Researcher: The target is Entamoeba uS4, a protein of the small ribosomal subunit.

Its sequence is: MGRCLRNHSITYKTPKVPYERERFDAELKLVGQFGLKNKKEIQRVHYMLGHMRTIAKVMLMKDAKDPKRLLEGAALLRRLHNLGILPRDQNKLEFVLALKEENLLERRLQTLVYRKGFAKSIHHARVLIRGKMIKVGKQVVDVPSFLVRVESEPLIQLADNTPLTNPEINGRRKRKNNHAGKEDN

The starting design, a 66-residue minibinder, is: GYEEFYDAADILEDVVRDHPGDVDLILAAFDTALQILMELPDDNDEVEDRGHDAYELGMAAIAANQ

Here is the predicted structure of the unmutated complex.
């Protein structure tokens, strides 16, 4: 009667909808890990990933010498290499099929601001970006989900006219320009 | 902007309706609509709903040509 309850494989007798529960749990992990605002942000990533995988599947079904496969396949790979979603040494369409959400999420401006050390947490990075304290090149970017191209990644920096980057703003106007009494009046 | 996305999504619907067997054309319209969507803010529920409908349409249309 006191037989072993823990047959050790009990979890293999999965719930009725284990696929949906497993996906839900995975999405919650990504939301927390990458500091996403809500499930809608992860949905945009799913759209992009699903679409890229679909392009790859359609092209792979074509003959290897088909001009559309050669042209459109190369265009897809070039886009993904330029965004840093695929490493440059992965130059076959089959690698697109292996992509995961993490590969796209690592290229978000929010993620990169945190990883480069401008922010002390992934959530702090989001606050900095929404506060217009981050620029990419010459442009202030206030969209945490902005996908940063490989060539733009070194150009991520703090915006010029914030207390963090310009001590003269961090108090009051320059006293010397303001007054000496000999030019303002 | 938003209007550009709605136009691209409508074009995708027209392509799927009028050319349901042309996988390459469907894929081109689908790619265009999604690229525009990805450049838009994600804080408008109507845009997100339209985007979901466009995504599902494009995916289903390509799968039907399997």
């Amino acid at each position: 009667m006191g037989r072993c309850l823990r047959n050790h494989s009990i979890t293999y007798k999965t719930p009725k909808v284990p696929y949906e529960r497993e996906r839900f749990d995975a999405e919650l992990k990504l939301v927390g890990q990458f500091g996403l605002k809500n499930k809608k942000e992860i949905q945009r990533v799913h759209y992009m990933l699903g679409h890229m995988r679909t392009i790859a599947k359609v092209m792979l079904m074509k003959d290897a010498k088909d001009p559309k496969r050669l042209l459109e396949g190369a265009a897809l790979l070039r886009r993904l290499h330029n965004l840093g979603i695929l490493p440059r040494d992965q130059n076959k369409l089959e690698f697109v099929l292996a992509l995961k959400e993490e590969n796209l999420l690592e290229r978000r401006l929010q993620t990169l601001v945190y990883r480069k050390g401008f922010a002390k947490s992934i959530h702090h990075a989001r606050v900095l970006i929404r506060g217009k304290m981050i620029k990419v090149g010459k442009q202030v970017v206030d969209v945490p989900s902005f996908l940063v191209r490989v060539e733009s990644e070194p150009l991520i920096q703090l915006a010029d006219n914030t207390p963090l980057t310009n001590p003269e703003i961090n108090g009051r106007r320059k006293r010397k320009n303001n007054h000496a009494g000999k030019e303002d009046n | 902007g938003y209007e550009e996305f709605y136009d691209a999504a409508d074009i995708l619907e027209d392509v799927v309706r009028d050319h349901p067997g042309d996988v390459d054309l469907i894929l081109a319209a689908f790619d265009t609509a999604l690229q525009i969507l990805m450049e838009l803010p994600d804080d408008n529920d109507e845009v997100e709903d339209r985007g979901h409908d466009a995504y599902e349409l494009g995916m289903a249309a390509i799968a039907a040509n399997q």

Where does the binder sit?

Modeller: On a mostly helical site. Target K37, K40 and R44 form a positively charged end, Y47 and H51 occupy the middle, and I55, V58 and M59 make a nonpolar patch near K62 and K68. The binder faces it with helices 2 and 3 and the loop between them. Both the structures and the binding verdicts drawn from their interfaces are computed, not measured.

Researcher: What does F30Y do in the binder's helix 2?

Modeller: It is predicted to be harmful. F30 rests against target H51; tyrosine keeps that contact and reaches target T54 as the binder shifts. The added hydroxyl may be awkward to accommodate, though the contacts give no clear cause.

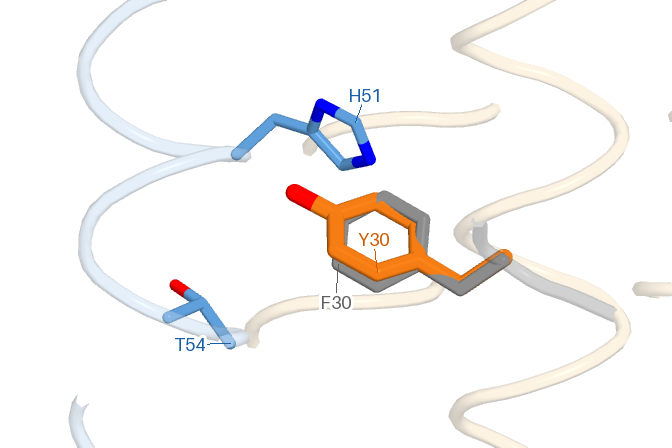
F30Y beside target H51 and T54, with the old side chain gray, the new one orange and target residues blue. These views use one predicted model apiece and draw its polar contacts as dashes; the text goes by what most predictions agree on, which may be fewer bonds.

Researcher: And L27E, a turn earlier?

Modeller: That variant is predicted to bind far more weakly. L27 covers target I55 and V58, and with glutamate there is no reliable placement for the binder. Burying a charge against those nonpolar side chains is probably costly.

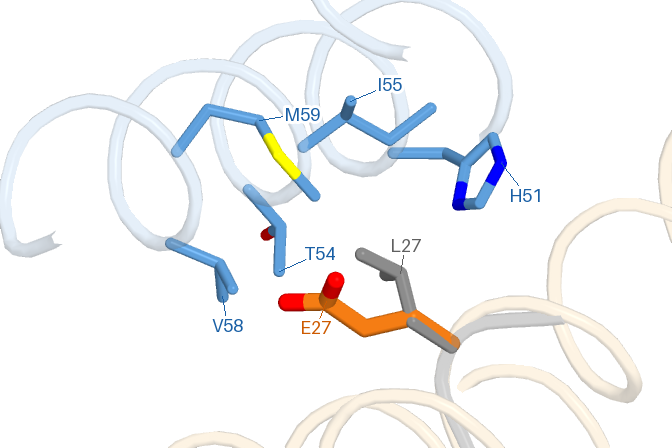
L27E laid onto the parent's pose, near target I55, V58 and M59.

Researcher: How about Q35I in helix 2 with L40F in the loop?

Modeller: The pair is computed to be unfavorable. Isoleucine leans on target R79, which Q35 only grazes, while position 40 keeps its backbone hydrogen bond to target R44. These contacts don't explain the decline, and neither replacement can be singled out.

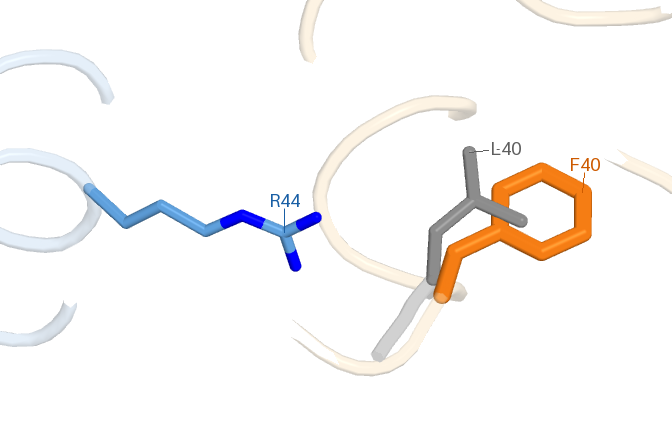
L40F near target R44, with the old binder laid onto the new pose.

Researcher: What happens with L37A in helix 2?

Modeller: It is predicted to be very harmful. L37 lies against target R44 and Y47, and its backbone hydrogen-bonds to that arginine. Alanine yields no dependable pose, plausibly because a methyl group cannot fill the space leucine occupies.

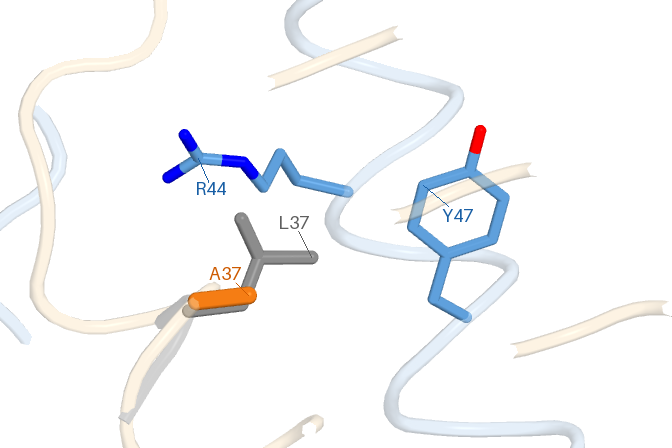
L37A laid onto the parent's pose, beside target R44 and Y47.

Researcher: And L27Y together with D31K?

Modeller: This variant is predicted to bind much more weakly. In the parent sequence, L27 meets the nonpolar patch, while D31 hydrogen-bonds to target H51 and forms a salt bridge with target R79. The variant cannot be placed with confidence. Lysine might be repelled by the arginine, but tyrosine's bulk could also contribute.

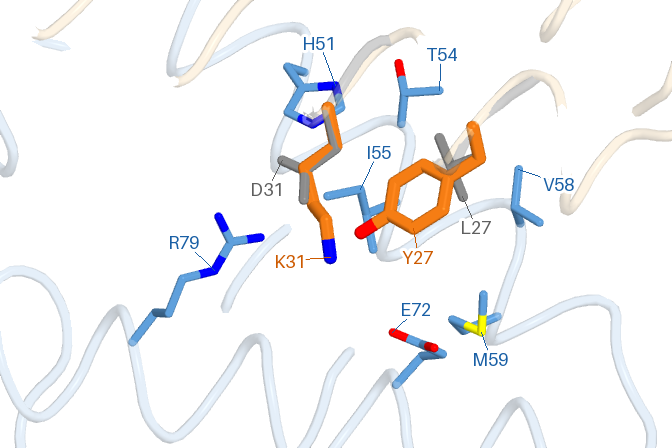
L27Y and D31K laid onto the parent's pose, near target H51, I55, V58 and R79.

Researcher: What about M38Q, late in helix 2?

Modeller: It is predicted to be harmless, with no real gain. Methionine touches target R44 and M48; glutamine touches target M48 and L147 in a shifted pose. The position seems to tolerate a polar side chain of similar length. The starting design remains the parent sequence.

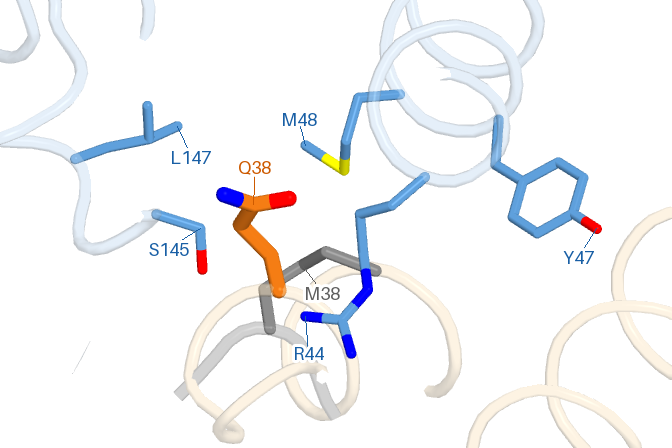
M38Q among target R44, M48 and L147.

Researcher: Back in the loop, what does L40W do?

Modeller: The replacement is computed to be unfavorable. The backbone hydrogen bond to target R44 persists and binder P41 gains a contact with target V143, so the contacts leave the loss unexplained. The large ring itself finds no partner on the target.

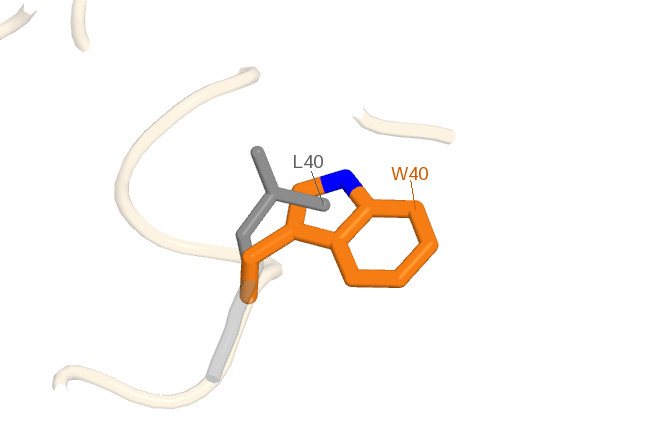
L40W with the old binder laid onto the new pose and no target residue close enough to draw.

Researcher: How do L37F and, in helix 3, I62L fare together?

Modeller: They are predicted to be helpful, and both enter the parent sequence. F37 keeps leucine's contacts with target R44 and Y47, and L62 still meets target T54. The pose shifts, losing position 37's backbone hydrogen bond and D31's salt bridge. An aromatic ring may suit the flat arginine and tyrosine groups, but the credit belongs to the pair.

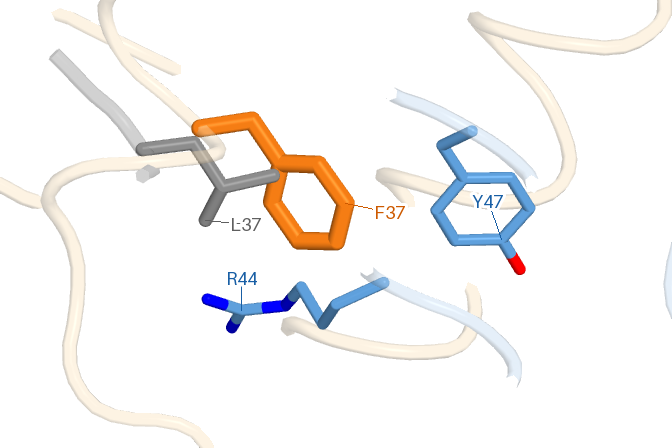
L37F beside target R44 and Y47.

Researcher: What about Y55I in helix 3 with Q66R at the binder's end?

Modeller: That combination is computed to be strongly unfavorable. Y55 spans target Y47 and G50, whereas isoleucine reaches only Y47. R66, like the glutamine, merely brushes the target. A broad ring may cover the surface over a glycine better than a branched side chain, although the two replacements aren't separated.

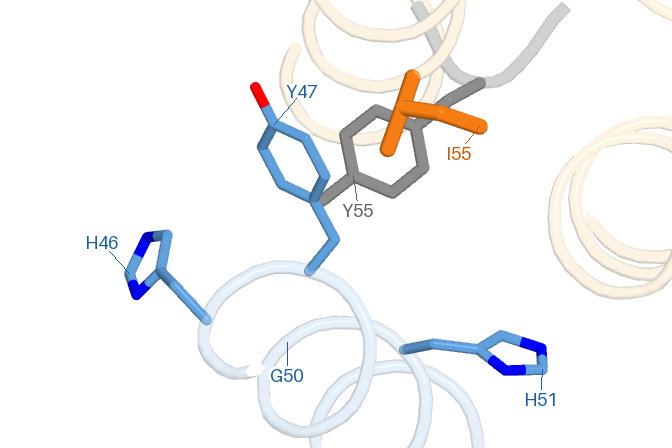
Y55I near target H46, Y47, G50 and H51.

Researcher: And E48R, earlier in that helix?

Modeller: It is predicted to be severely harmful. E48 lies against target K40 and forms a salt bridge with target R44. With arginine, no trustworthy pose emerges, probably because attraction to this positive patch turns into repulsion.

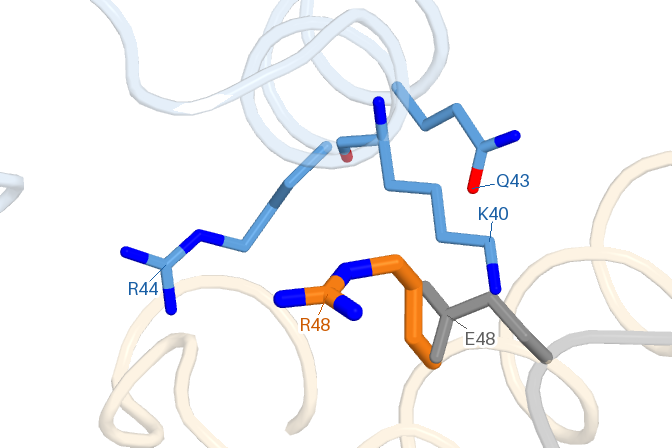
E48R near target K40, Q43 and R44.

Researcher: What does D31M do?

Modeller: The variant is predicted to bind far more weakly. D31 touches and hydrogen-bonds to target H51, and with methionine the binder's placement becomes uncertain. Methionine is a poor hydrogen-bond partner, which suggests that this polar contact matters.

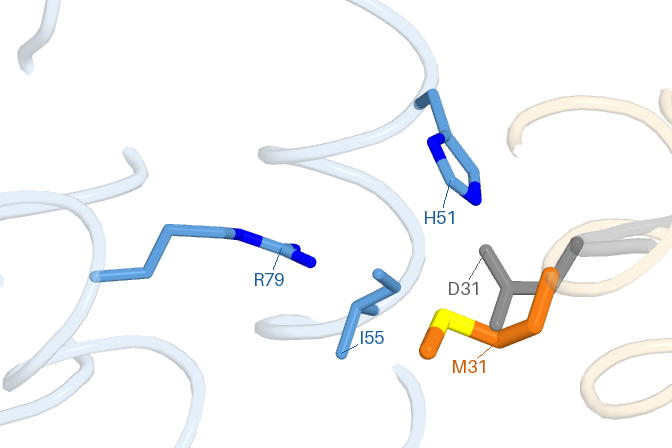
D31M laid onto the parent's pose, near target H51, I55 and R79.

Researcher: And G58Y in helix 3?

Modeller: This variant is predicted to bind more tightly and becomes the parent sequence. Glycine makes no consistent target contact, while tyrosine both rests against target H51 and hydrogen-bonds to it. The binder shifts, restoring D31's salt bridge to target R79. The ring likely fills unused space while giving the histidine another polar partner.

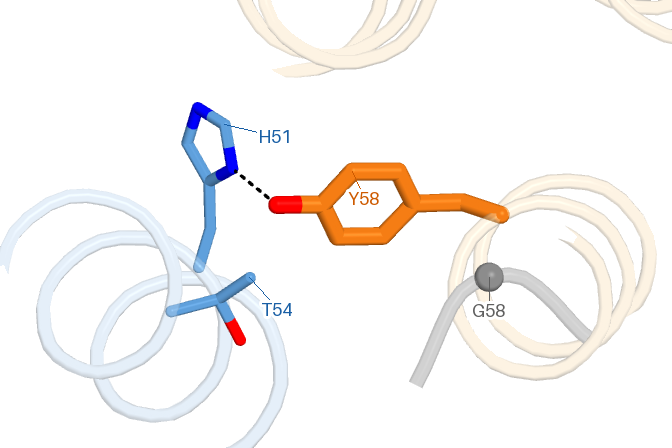
G58Y beside target H51 and T54.

Researcher: How about D31T with D49Q?

Modeller: The pair is computed to be neutral and isn't carried forward. T31 gives up the packing against target H51 and the salt bridge to target R79, but retains the hydrogen bond to H51. Position 49, in helix 3, has no lasting contact either way. Set beside D31M, this suggests that hydrogen bonding matters more than negative charge at position 31.

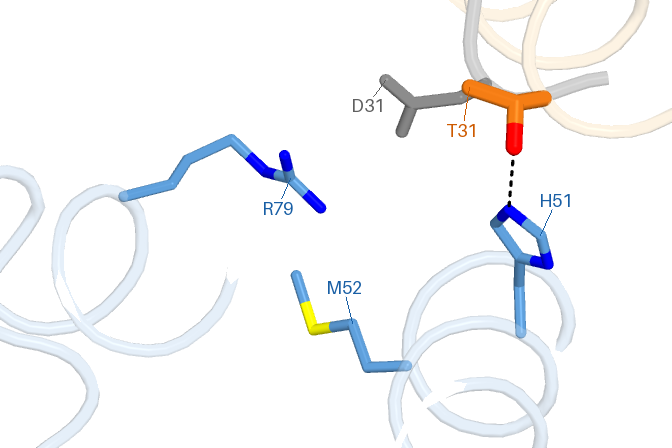
D31T near target H51, M52 and R79.

Researcher: What happens with G51M in the binder's helix 3?

Modeller: It is predicted to be harmless but no better, so the parent sequence stands. Methionine settles against target Y47, which glycine hardly reaches, while binder H52 loses its hydrogen bond to that tyrosine. Gains and losses may cancel.

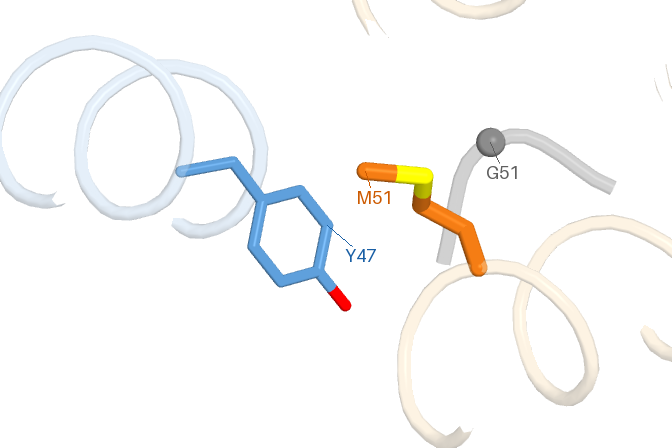
G51M beside target Y47.

Researcher: And L27Y paired with H52R?

Modeller: Together they are computed to be unfavorable. Y27 trades leucine's contact with target V58 for target I55 and M59, plus a hydrogen bond to target E72. R52 touches target Y47 but lacks histidine's hydrogen bond to it. Either exchange could be responsible; new contacts need not make up for old ones.

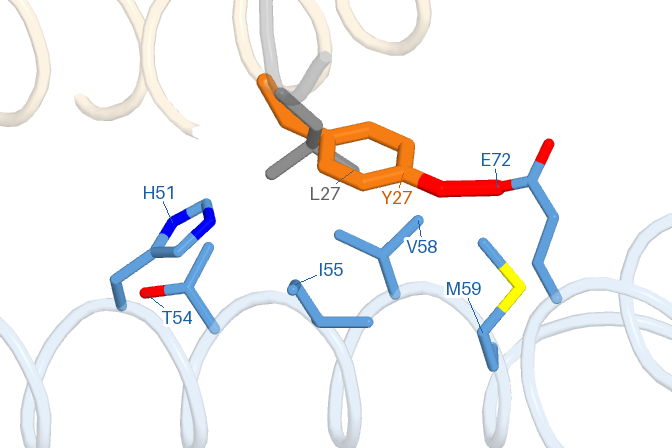
L27Y among target I55, V58, M59 and E72.

Researcher: What about G51M paired with Y55F?

Modeller: That is computed to be favorable, and both join the parent sequence. M51 meets target Y47, and F55 spreads over target H46, Y47 and G50, where the parent's Y55 contacts only Y47. The pose shifts, bringing binder D42 against target K40 and breaking D31's salt bridge. Since G51M alone is neutral, removing the hydroxyl probably lets the ring sit better, perhaps with methionine's help.

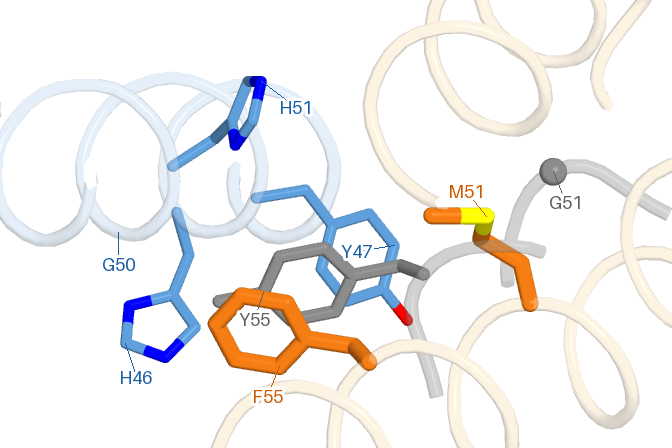
Y55F and G51M near target H46, Y47, G50 and H51.

Researcher: How do V23K and F30N fare in helix 2?

Modeller: They are predicted to be very harmful. K23 retains valine's contact with target V58, and N30 stays against target H51, adding a hydrogen bond. Elsewhere, binder D42 loses its salt bridge to target K37, and binder M38 leaves target M48. Polar groups may be poor substitutes for nonpolar packing here, though neither replacement is isolated.

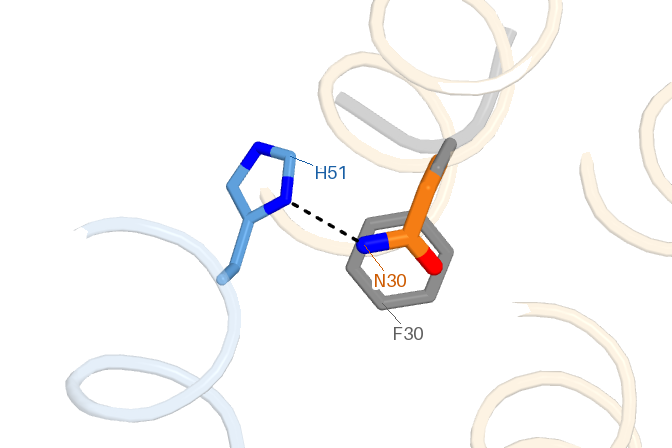
F30N beside target H51.

Researcher: Which design comes out best overall?

Modeller: The one carrying L37F, G51M, Y55F, G58Y and I62L. It is predicted to bind far more tightly than the start, with a confidently modelled interface.

Its sequence is: GYEEFYDAADILEDVVRDHPGDVDLILAAFDTALQIFMELPDDNDEVEDRMHDAFELYMAALAANQ

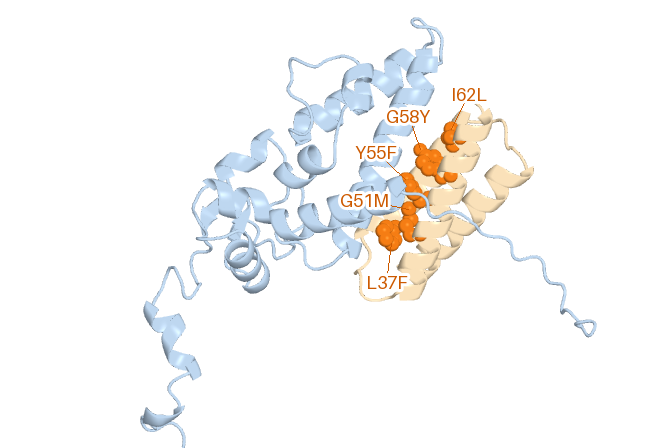
The final complex, with the target pale blue, the binder pale orange and side chains that differ from the start as orange spheres.

Researcher: So what does this target want from a binder?

Modeller: The predictions favor aromatic and nonpolar cover across the middle of the site. Binder F37, M51 and F55 surround target Y47, while F30, L34 and Y58 gather around target H51 and L62 meets target T54. Among the retained replacements, only G58Y shows a benefit by itself. Binder position 31 appears to need a small hydrogen-bonding side chain, such as aspartate or threonine.

At the nonpolar patch, the predictions favor keeping the aliphatic V23 and L27. The target's positive charges are met by acidic binder residues: E48 pairs with target R44, D45 with target K40, D42 with target K37 and D24 with target K62, though only E48 is probed by a replacement.

On the binder, the predictions argue against a negative charge at 27, a positive one at 48, tyrosine at 30, methionine at 31, a tiny side chain at 37 and bulky rings at 40. Paired replacements also cast doubt on tyrosine at 27, polar residues at 23 and 30, and giving up the ring at 55.